# Tuning a minibinder against a Salinivibrio phosphatase

The target is a protein-tyrosine-phosphatase from Salinivibrio.

Target sequence: MIDAKDNVSLNARADETPMHGDTVPSKPVVLFLCDGKHGASLMAAAVMVNKASSFFDVHCAHTSSTMHTAQASKALIQFQLSTSGITPSPLAELRLTYVDYLVAMNPAAVQSGLPLPDYGKFVPWDVTEHSEAGLTAVLRTINQNINYFLSLYLFR

Starting binder: SLESIKKIFEKYVKNQPPQEQEVFRKFVEVAESGPQKEVLKFLNEIDPDGNLFDQLMDFMLKQKKKQ

Predicted complex (target, then binder):
Amino acid sequence: MIDAKDNVSLNARADETPMHGDTVPSKPVVLFLCDGKHGASLMAAAVMVNKASSFFDVHCAHTSSTMHTAQASKALIQFQLSTSGITPSPLAELRLTYVDYLVAMNPAAVQSGLPLPDYGKFVPWDVTEHSEAGLTAVLRTINQNINYFLSLYLFR
Amino acid sequence: SLESIKKIFEKYVKNQPPQEQEVFRKFVEVAESGPQKEVLKFLNEIDPDGNLFDQLMDFMLKQKKKQ
Repeated sequence: MIDAKDNVSLNARADETPMHGDTVPSKPVVLFLCDGKHGASLMAAAVMVNKASSFFDVHCAHTSSTMHTAQASKALIQFQLSTSGITPSPLAELRLTYVDYLVAMNPAAVQSGLPLPDYGKFVPWDVTEHSEAGLTAVLRTINQNINYFLSLYLFR
Repeated sequence: SLESIKKIFEKYVKNQPPQEQEVFRKFVEVAESGPQKEVLKFLNEIDPDGNLFDQLMDFMLKQKKKQ
């Protein structure tokens, strides 16, 4: 489940963890960006870190000044997903100037008028269409989008 | 290599019930030719809980970590 310790080849991960100056290039950078209403970028980041942190450098941001996270956190706990090591950033305070993948959680995420980082690929999702049914449904949709993302960009 | 990944995928699918094998084959066909939004719509119709795709993805990720 959590594979933090038991990957014995983690000697390679442990070696990379102490590296404060990365060897270039390192893992592709993925930024999940939401409008802040539902914590969708936090949920997506948690899912991707849980599945594939060995392969991607994952970040999340929101266009609002603050992000409502309480319901997102409850949904993540139901799925036994941790947000450890994930710190959401307001987009206005984001220090990343380039990301390999910019993933918009819904159309509103890129309609704020705030400048976006440069990106290698723009990935338009729309995972908050079902937010009225609760964030569990949103999280299931996010999970499917991430599985498809991995099939396209990690395995193809 | 891409061929190695395809062989790993087929090995996983071969061990599943026939109806699941057909679902996975249709998924590959749609994923190779369809726009992303239509692939995701298809996935939500055939695997609404995401359990089948999760199992496949878990298998593939474990194989990739061994490489």

Every structure and every change in binding described here is computed, not measured.

## Contacts from helices 3 and 4

The first mutant changes Gln36 to Met in binder helix 3, where the glutamine rests against the target's Tyr148. Predicted affinity increases sharply, making this the current lead. Met36 keeps that contact and reaches target Val123, while binder Phe27 replaces Phe53 against the tyrosine. A flexible, nonpolar side chain probably suits this hydrophobic patch.

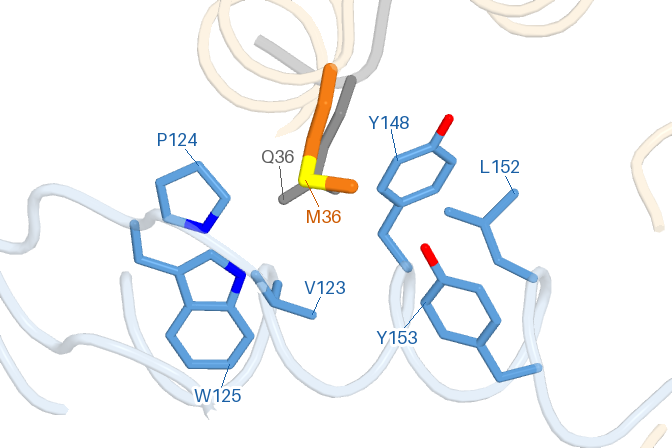
Gln36 to Met near target Val123 and Tyr148, with the old side chain gray, the new one orange and target residues blue. In every panel, a dashed line is a polar contact in that particular model; a bond that most other predictions lack is treated as absent in the text.

In helix 4, Lys65 to Ala shortens a side chain lying against target Phe55. The result is a much poorer predicted binder. Alanine only grazes the ring, suggesting that lysine's long hydrocarbon stem provides useful packing.

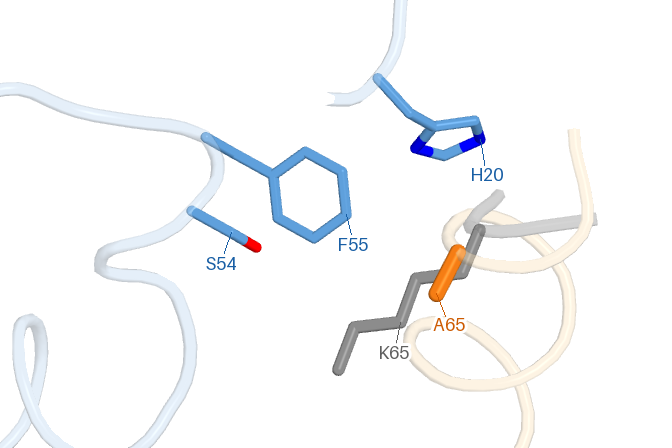
Lys65 to Ala beside target Ser54 and Phe55.

Next come Leu40 to Glu, Leu43 to Phe, Gly50 to Glu and Met57 to Leu. On the target, the leucines cover Gln144, Asn145 and Tyr148, the glycine skims Asn143 and Gln144, and the methionine meets Asn147, Leu150, Ser151 and Phe155. Predicted affinity decreases steeply. No reliable binding arrangement emerges, so contacts cannot explain the loss.

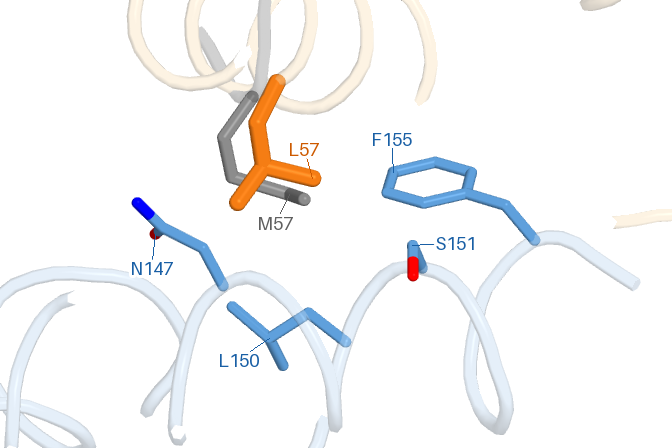
Met57 to Leu among target Asn147, Leu150, Ser151 and Phe155.

Another mutant combines Leu2 to Tyr, Ile5 to Val, Phe53 to Val and Lys64 to Gln. Of these, only Lys64 makes substantial contact, with target Phe55, Leu154 and Phe155. This is a poorer predicted binder. Val5 and Val53 settle against target Phe155 and Asn147, respectively, but Gln64 keeps only Phe55. That loss, with thinner packing around target Tyr148, may outweigh the gains.

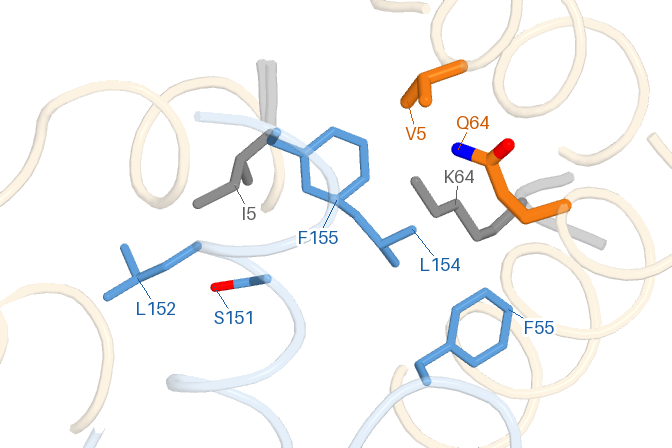
Lys64 to Gln and Ile5 to Val near target Phe55, Leu154 and Phe155.

Lys6 to Glu, Met36 to Gln, Val39 to Ala and Asp54 to Asn arrive together. Lys6 has no stable partner, Met36 and Val39 share target Tyr148, and Asp54 forms a salt bridge with target Lys51 and hydrogen bonds with Asn143 and Asn147. Predicted affinity increases, and all four mutations enter the current lead. Gln36 and Ala39 still meet the tyrosine, and neutral Asn54 hydrogen-bonds to all of the aspartate's partners. Neither the salt bridge nor Met36 appears essential here, though the contacts leave the gain unexplained.

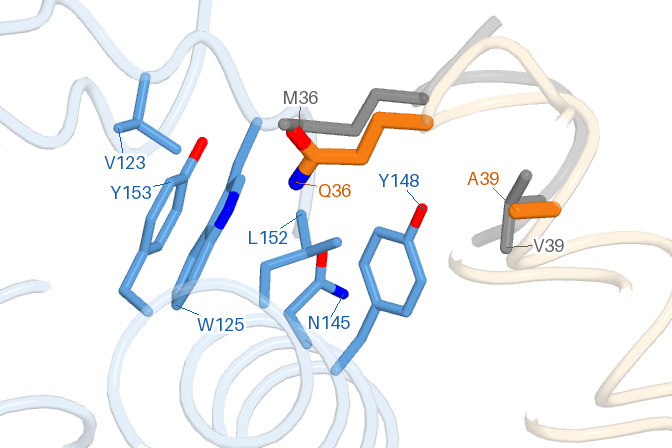
Met36 to Gln and Val39 to Ala around target Val123 and Tyr148.

Phe53 to Gln replaces a binder ring that leans on target Asn147. Predicted affinity decreases markedly. The binder shifts, and Gln53 only brushes target Gln144 and Asn147. The bulky ring may help seat helix 4 in a way that a polar amide cannot.

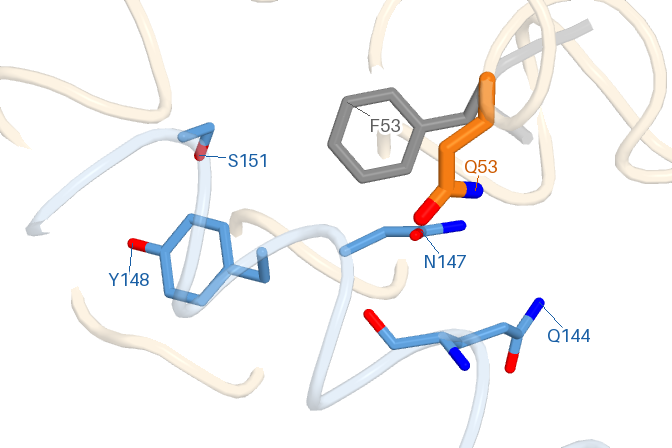
Phe53 to Gln near target Gln144 and Asn147.

The next set is Gln36 to Phe, Ala39 to Lys, Leu61 to Phe and Lys64 to Ile. The first two positions touch target Tyr148, while the others together cover target Lys51, Phe55, Leu154 and Phe155. The mutant is a far poorer predicted binder. In a shifted complex, Phe36 adds target Leu152, but Lys39 loses steady contact, Phe61 leaves target Lys51 and Phe55, and Ile64 retains only Phe55. Disturbed packing along helix 4 is a plausible cause.

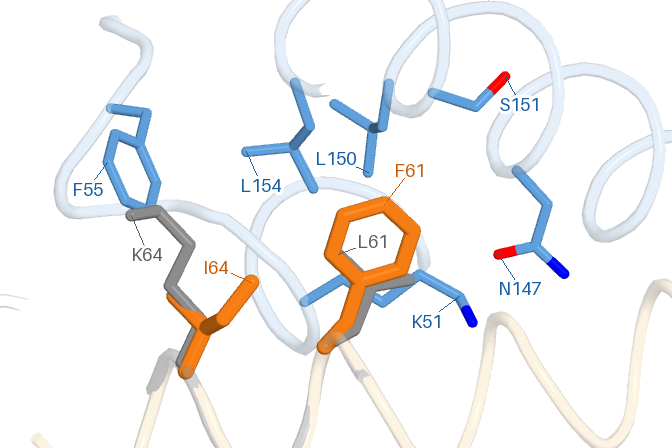
Leu61 to Phe and Lys64 to Ile near target Phe55, Leu150 and Leu154, with the old binder overlaid on the new pose.

## Helices 1 and 2 and the surface around target Tyr148

Leu2 to Met, Ile5 to Val, Ala31 to Leu and Glu32 to Lys alter the binder's first half. Ile5 contacts target Phe155, Ala31 just reaches target Tyr148, and the other two have no lasting partner. Predicted affinity increases greatly, and this mutant becomes the current lead.

Leu31 now nestles among target Tyr148, Ser151, Leu152 and Phe155. As the binder repositions, its Val5 adds target Leu154, and its Phe9 and Val28 gather on target Phe155. Met2 and Lys32 make no stable contact. Leucine probably fills a hydrophobic space that alanine leaves open, although no mutant tests it alone.

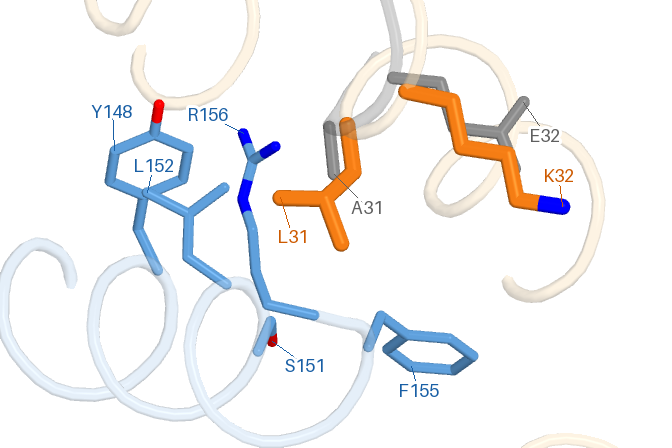
Ala31 to Leu and Glu32 to Lys near target Tyr148, Ser151, Leu152 and Phe155.

Phe9 to Val, Leu40 to Pro, Leu43 to Pro and Phe53 to Trp follow. Phe9 sits on target Phe155, the leucines span target Gln144, Asn145 and Tyr148, and Phe53 now only grazes target Asn147. A large decrease in predicted affinity results. The binder moves, and Trp53 meets target Asn147 and Tyr148, but Val9 and Pro43 disengage. Proline lacks the backbone hydrogen that helical bonding needs, so helix 3 may also be destabilized.

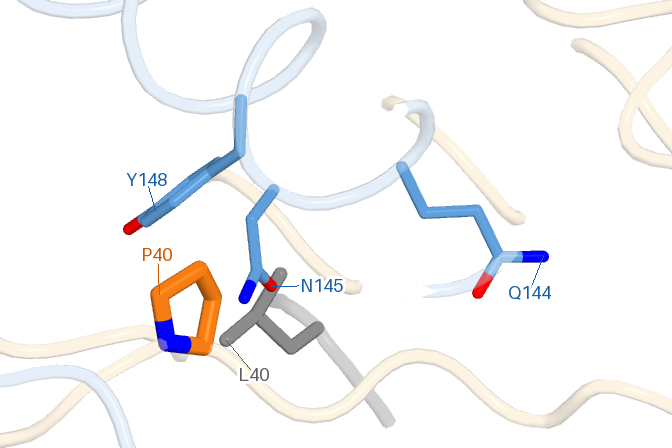
Leu40 to Pro beside target Gln144, Asn145 and Tyr148.

Another combination is Phe9 to Tyr, Phe27 to Gly, Met57 to Glu and Leu61 to Pro. The two rings touch target Phe155 and Ser151, Met57 lies along the target helix from Asn147 to Leu154, and Leu61 bridges target Phe55 and Leu154. It is a much poorer predicted binder, with no dependable placement on the target. Glycine and proline could weaken the helices, and glutamate puts charge at a packing site.

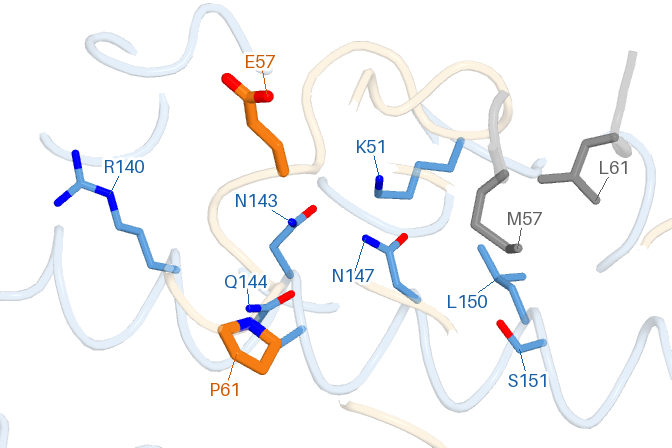
Met57 to Glu and Leu61 to Pro near target Lys51, Asn147 and Leu150, with the mutant overlaid on the earlier pose.

Leu40 to Glu now appears alone, replacing a binder side chain that contacts target Asn145 and Tyr148. Predicted affinity decreases sharply. Glu40 keeps only the tyrosine, and binder Gln36, Leu43 and Asn44 lose hydrogen bonds to target Pro124 or Gln144. A carboxylate is costly to shield from water and may unsettle this stretch of helix 3.

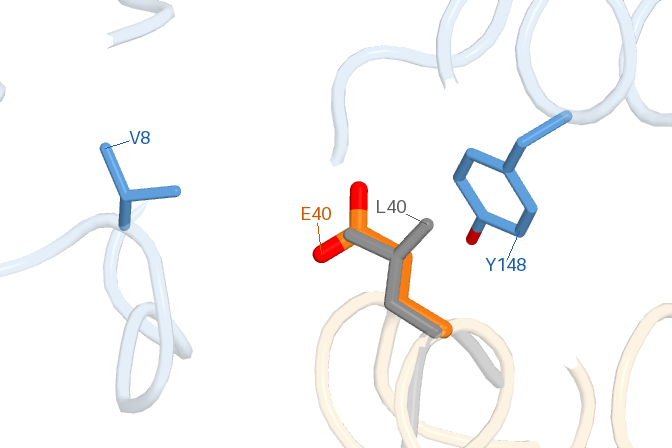
Leu40 to Glu near target Val8 and Tyr148, with the old binder overlaid on the new pose.

## The loop beside target Gln144

Val28 to Thr, Leu43 to Lys, Asp47 to Leu and Pro48 to Leu extend into the binder's loop. Val28 touches target Phe155, while Leu43 and Asp47 make backbone hydrogen bonds to target Gln144, which Pro48 skims. This mutant is a far poorer predicted binder. Its position is too uncertain to assign contacts, but lost nonpolar packing or a reshaped loop could be responsible.

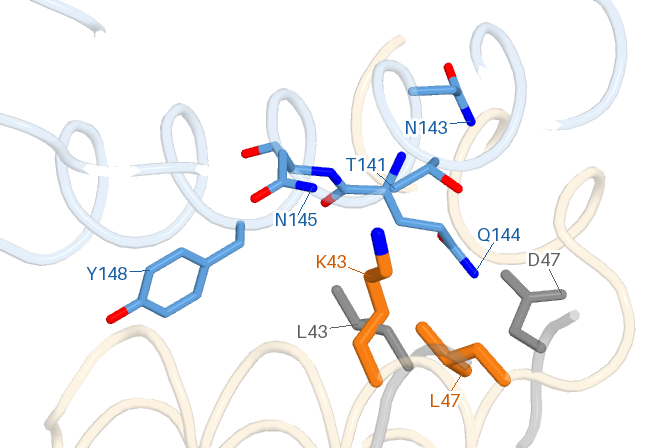
Leu43 to Lys and Asp47 to Leu near target Gln144 and Tyr148, with the mutant overlaid on the earlier pose.

The next mutant carries Phe9 to Met, Leu31 to Val, Leu40 to Ile and Asp47 to Arg. The first three residues pack around target Tyr148 and Phe155, and Asp47 bonds to target Gln144. Predicted affinity decreases substantially. In the shifted complex, Met9 and Arg47 lack stable partners, Ile40 keeps only target Asn145, and Val31 scarcely reaches the surface. Valine may be too short to stand in for leucine, though the other mutations could matter as much.

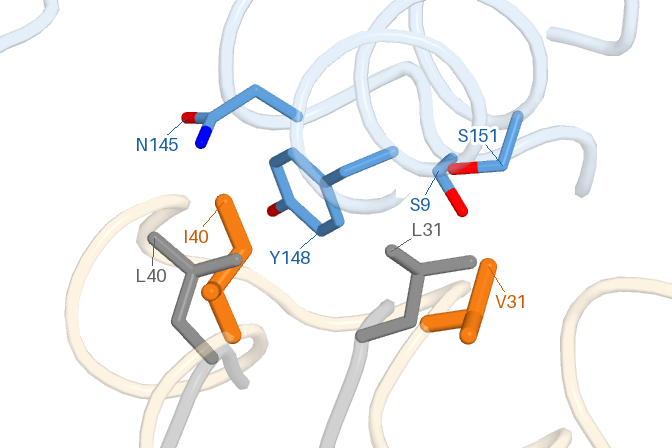
Leu31 to Val and Leu40 to Ile near target Asn145, Tyr148 and Ser151, with the old binder overlaid on the new pose.

## Around target Ser151 and Phe155

Glu6 to Trp, Phe53 to Asn, Met57 to Leu and Lys64 to Val are tested together. Glu6 and Phe53 lightly touch target Phe155 and Asn147, Met57 covers target Ser151 and its neighbors, and Lys64 rests on target Phe55. The outcome is a much poorer predicted binder. No trustworthy complex is available to show why, although the earlier Phe53 to Gln result makes a polar residue at 53 a suspect.

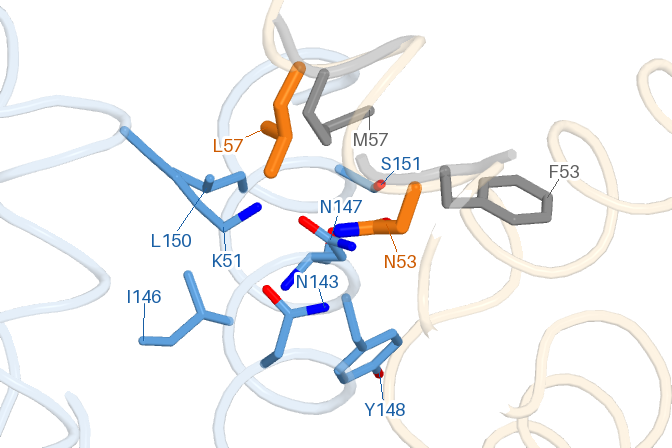
Met57 to Leu and Phe53 to Asn near target Asn147, Leu150 and Ser151, with the mutant overlaid on the earlier pose.

Phe27 to His, Val28 to Met, Leu31 to Tyr and Met57 to His alter binder residues packed around target Ser151 and Phe155. Predicted affinity decreases greatly. Both histidines hydrogen-bond to the serine, but Met28 and Tyr31 lose the phenylalanine, and His57 gives up target Leu150 and Leu154. The new polar bonds apparently fail to repay the lost hydrophobic packing.

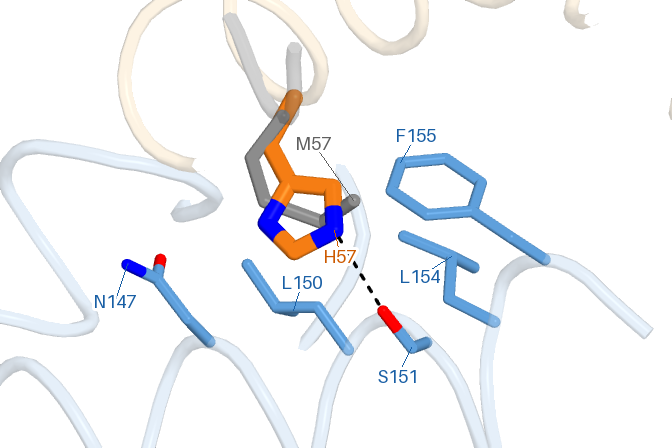
Met57 to His near target Asn147, Ser151 and Phe155.

Glu6 to Arg reverses the charge of a binder residue at the fringe of target Phe155. Predicted affinity decreases. Arginine makes the same glancing contact, so the interface offers no clear explanation.

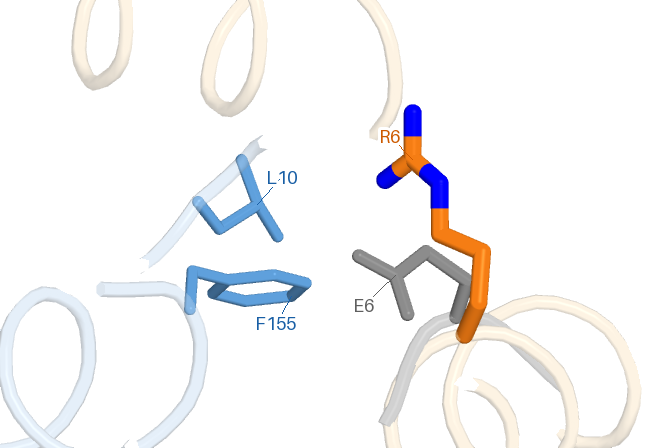
Glu6 to Arg near target Leu10 and Phe155, with the old binder overlaid on the new pose.

Val5 to Leu, Phe9 to Tyr, Val28 to Ala and Gln36 to Lys form another set. The first three residues touch target Phe155, while Gln36 meets target Tyr148 and hydrogen-bonds to the backbone of target Pro124. This is a far poorer predicted binder. Lys36 trades that bond for a salt bridge to target Glu16 and a hydrogen bond to target Asn145. Meanwhile binder positions 5, 28 and 31 all lose target Phe155, which probably costs more than the new bonds provide.

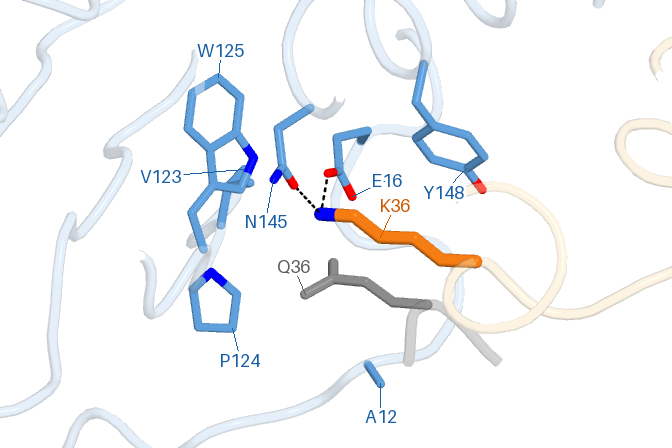
Gln36 to Lys near target Glu16, Pro124, Asn145 and Tyr148.

## What this target wants from a binder

The best design carries Leu2 to Met, Ile5 to Val, Lys6 to Glu, Ala31 to Leu, Glu32 to Lys, Val39 to Ala and Asp54 to Asn, with position 36 back at glutamine. It is a far better predicted binder than the start, with a confidently modelled interface.

Final binder: SMESVEKIFEKYVKNQPPQEQEVFRKFVEVLKSGPQKEALKFLNEIDPDGNLFNQLMDFMLKQKKKQ

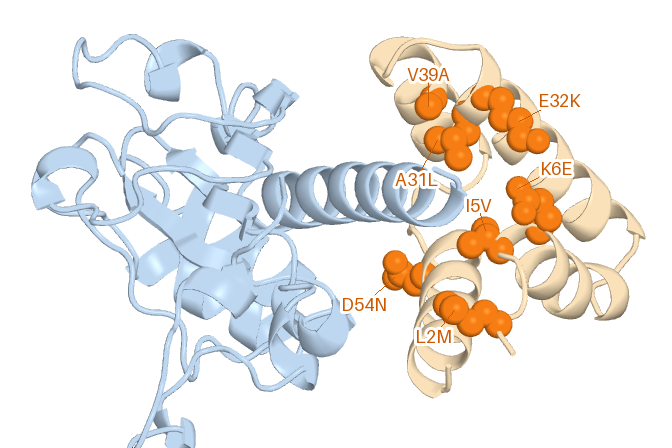
The final complex, with the target pale blue, the binder pale orange and side chains that differ from the start as orange spheres.

The predictions favor broad nonpolar coverage of the target helix bearing Tyr148 and Phe155. Binder Leu31 spans both rings, with Ala39, Leu40 and Leu43 at the tyrosine and Val5, Phe9, Val28 and Met60 at the phenylalanine. Binder Met57 lies along the same helix, and Phe53 is worth keeping despite its light contact. Target Phe55 appears to prefer long side chains, supplied by binder Leu61, Lys64 and Lys65.

Neutral hydrogen-bonding groups suit the polar sites: binder Asn54 for target Lys51, Asn143 and Asn147, binder Gln36 for target Pro124, and binder Asn44 and nearby backbone for target Gln144.

Single mutations argue against glutamate at binder position 40, glutamine at 53, alanine at 65 and arginine at 6. With less certainty, the combined mutants warn against putting proline or glycine in the helices, and against giving up hydrophobic packing to gain a hydrogen bond or salt bridge.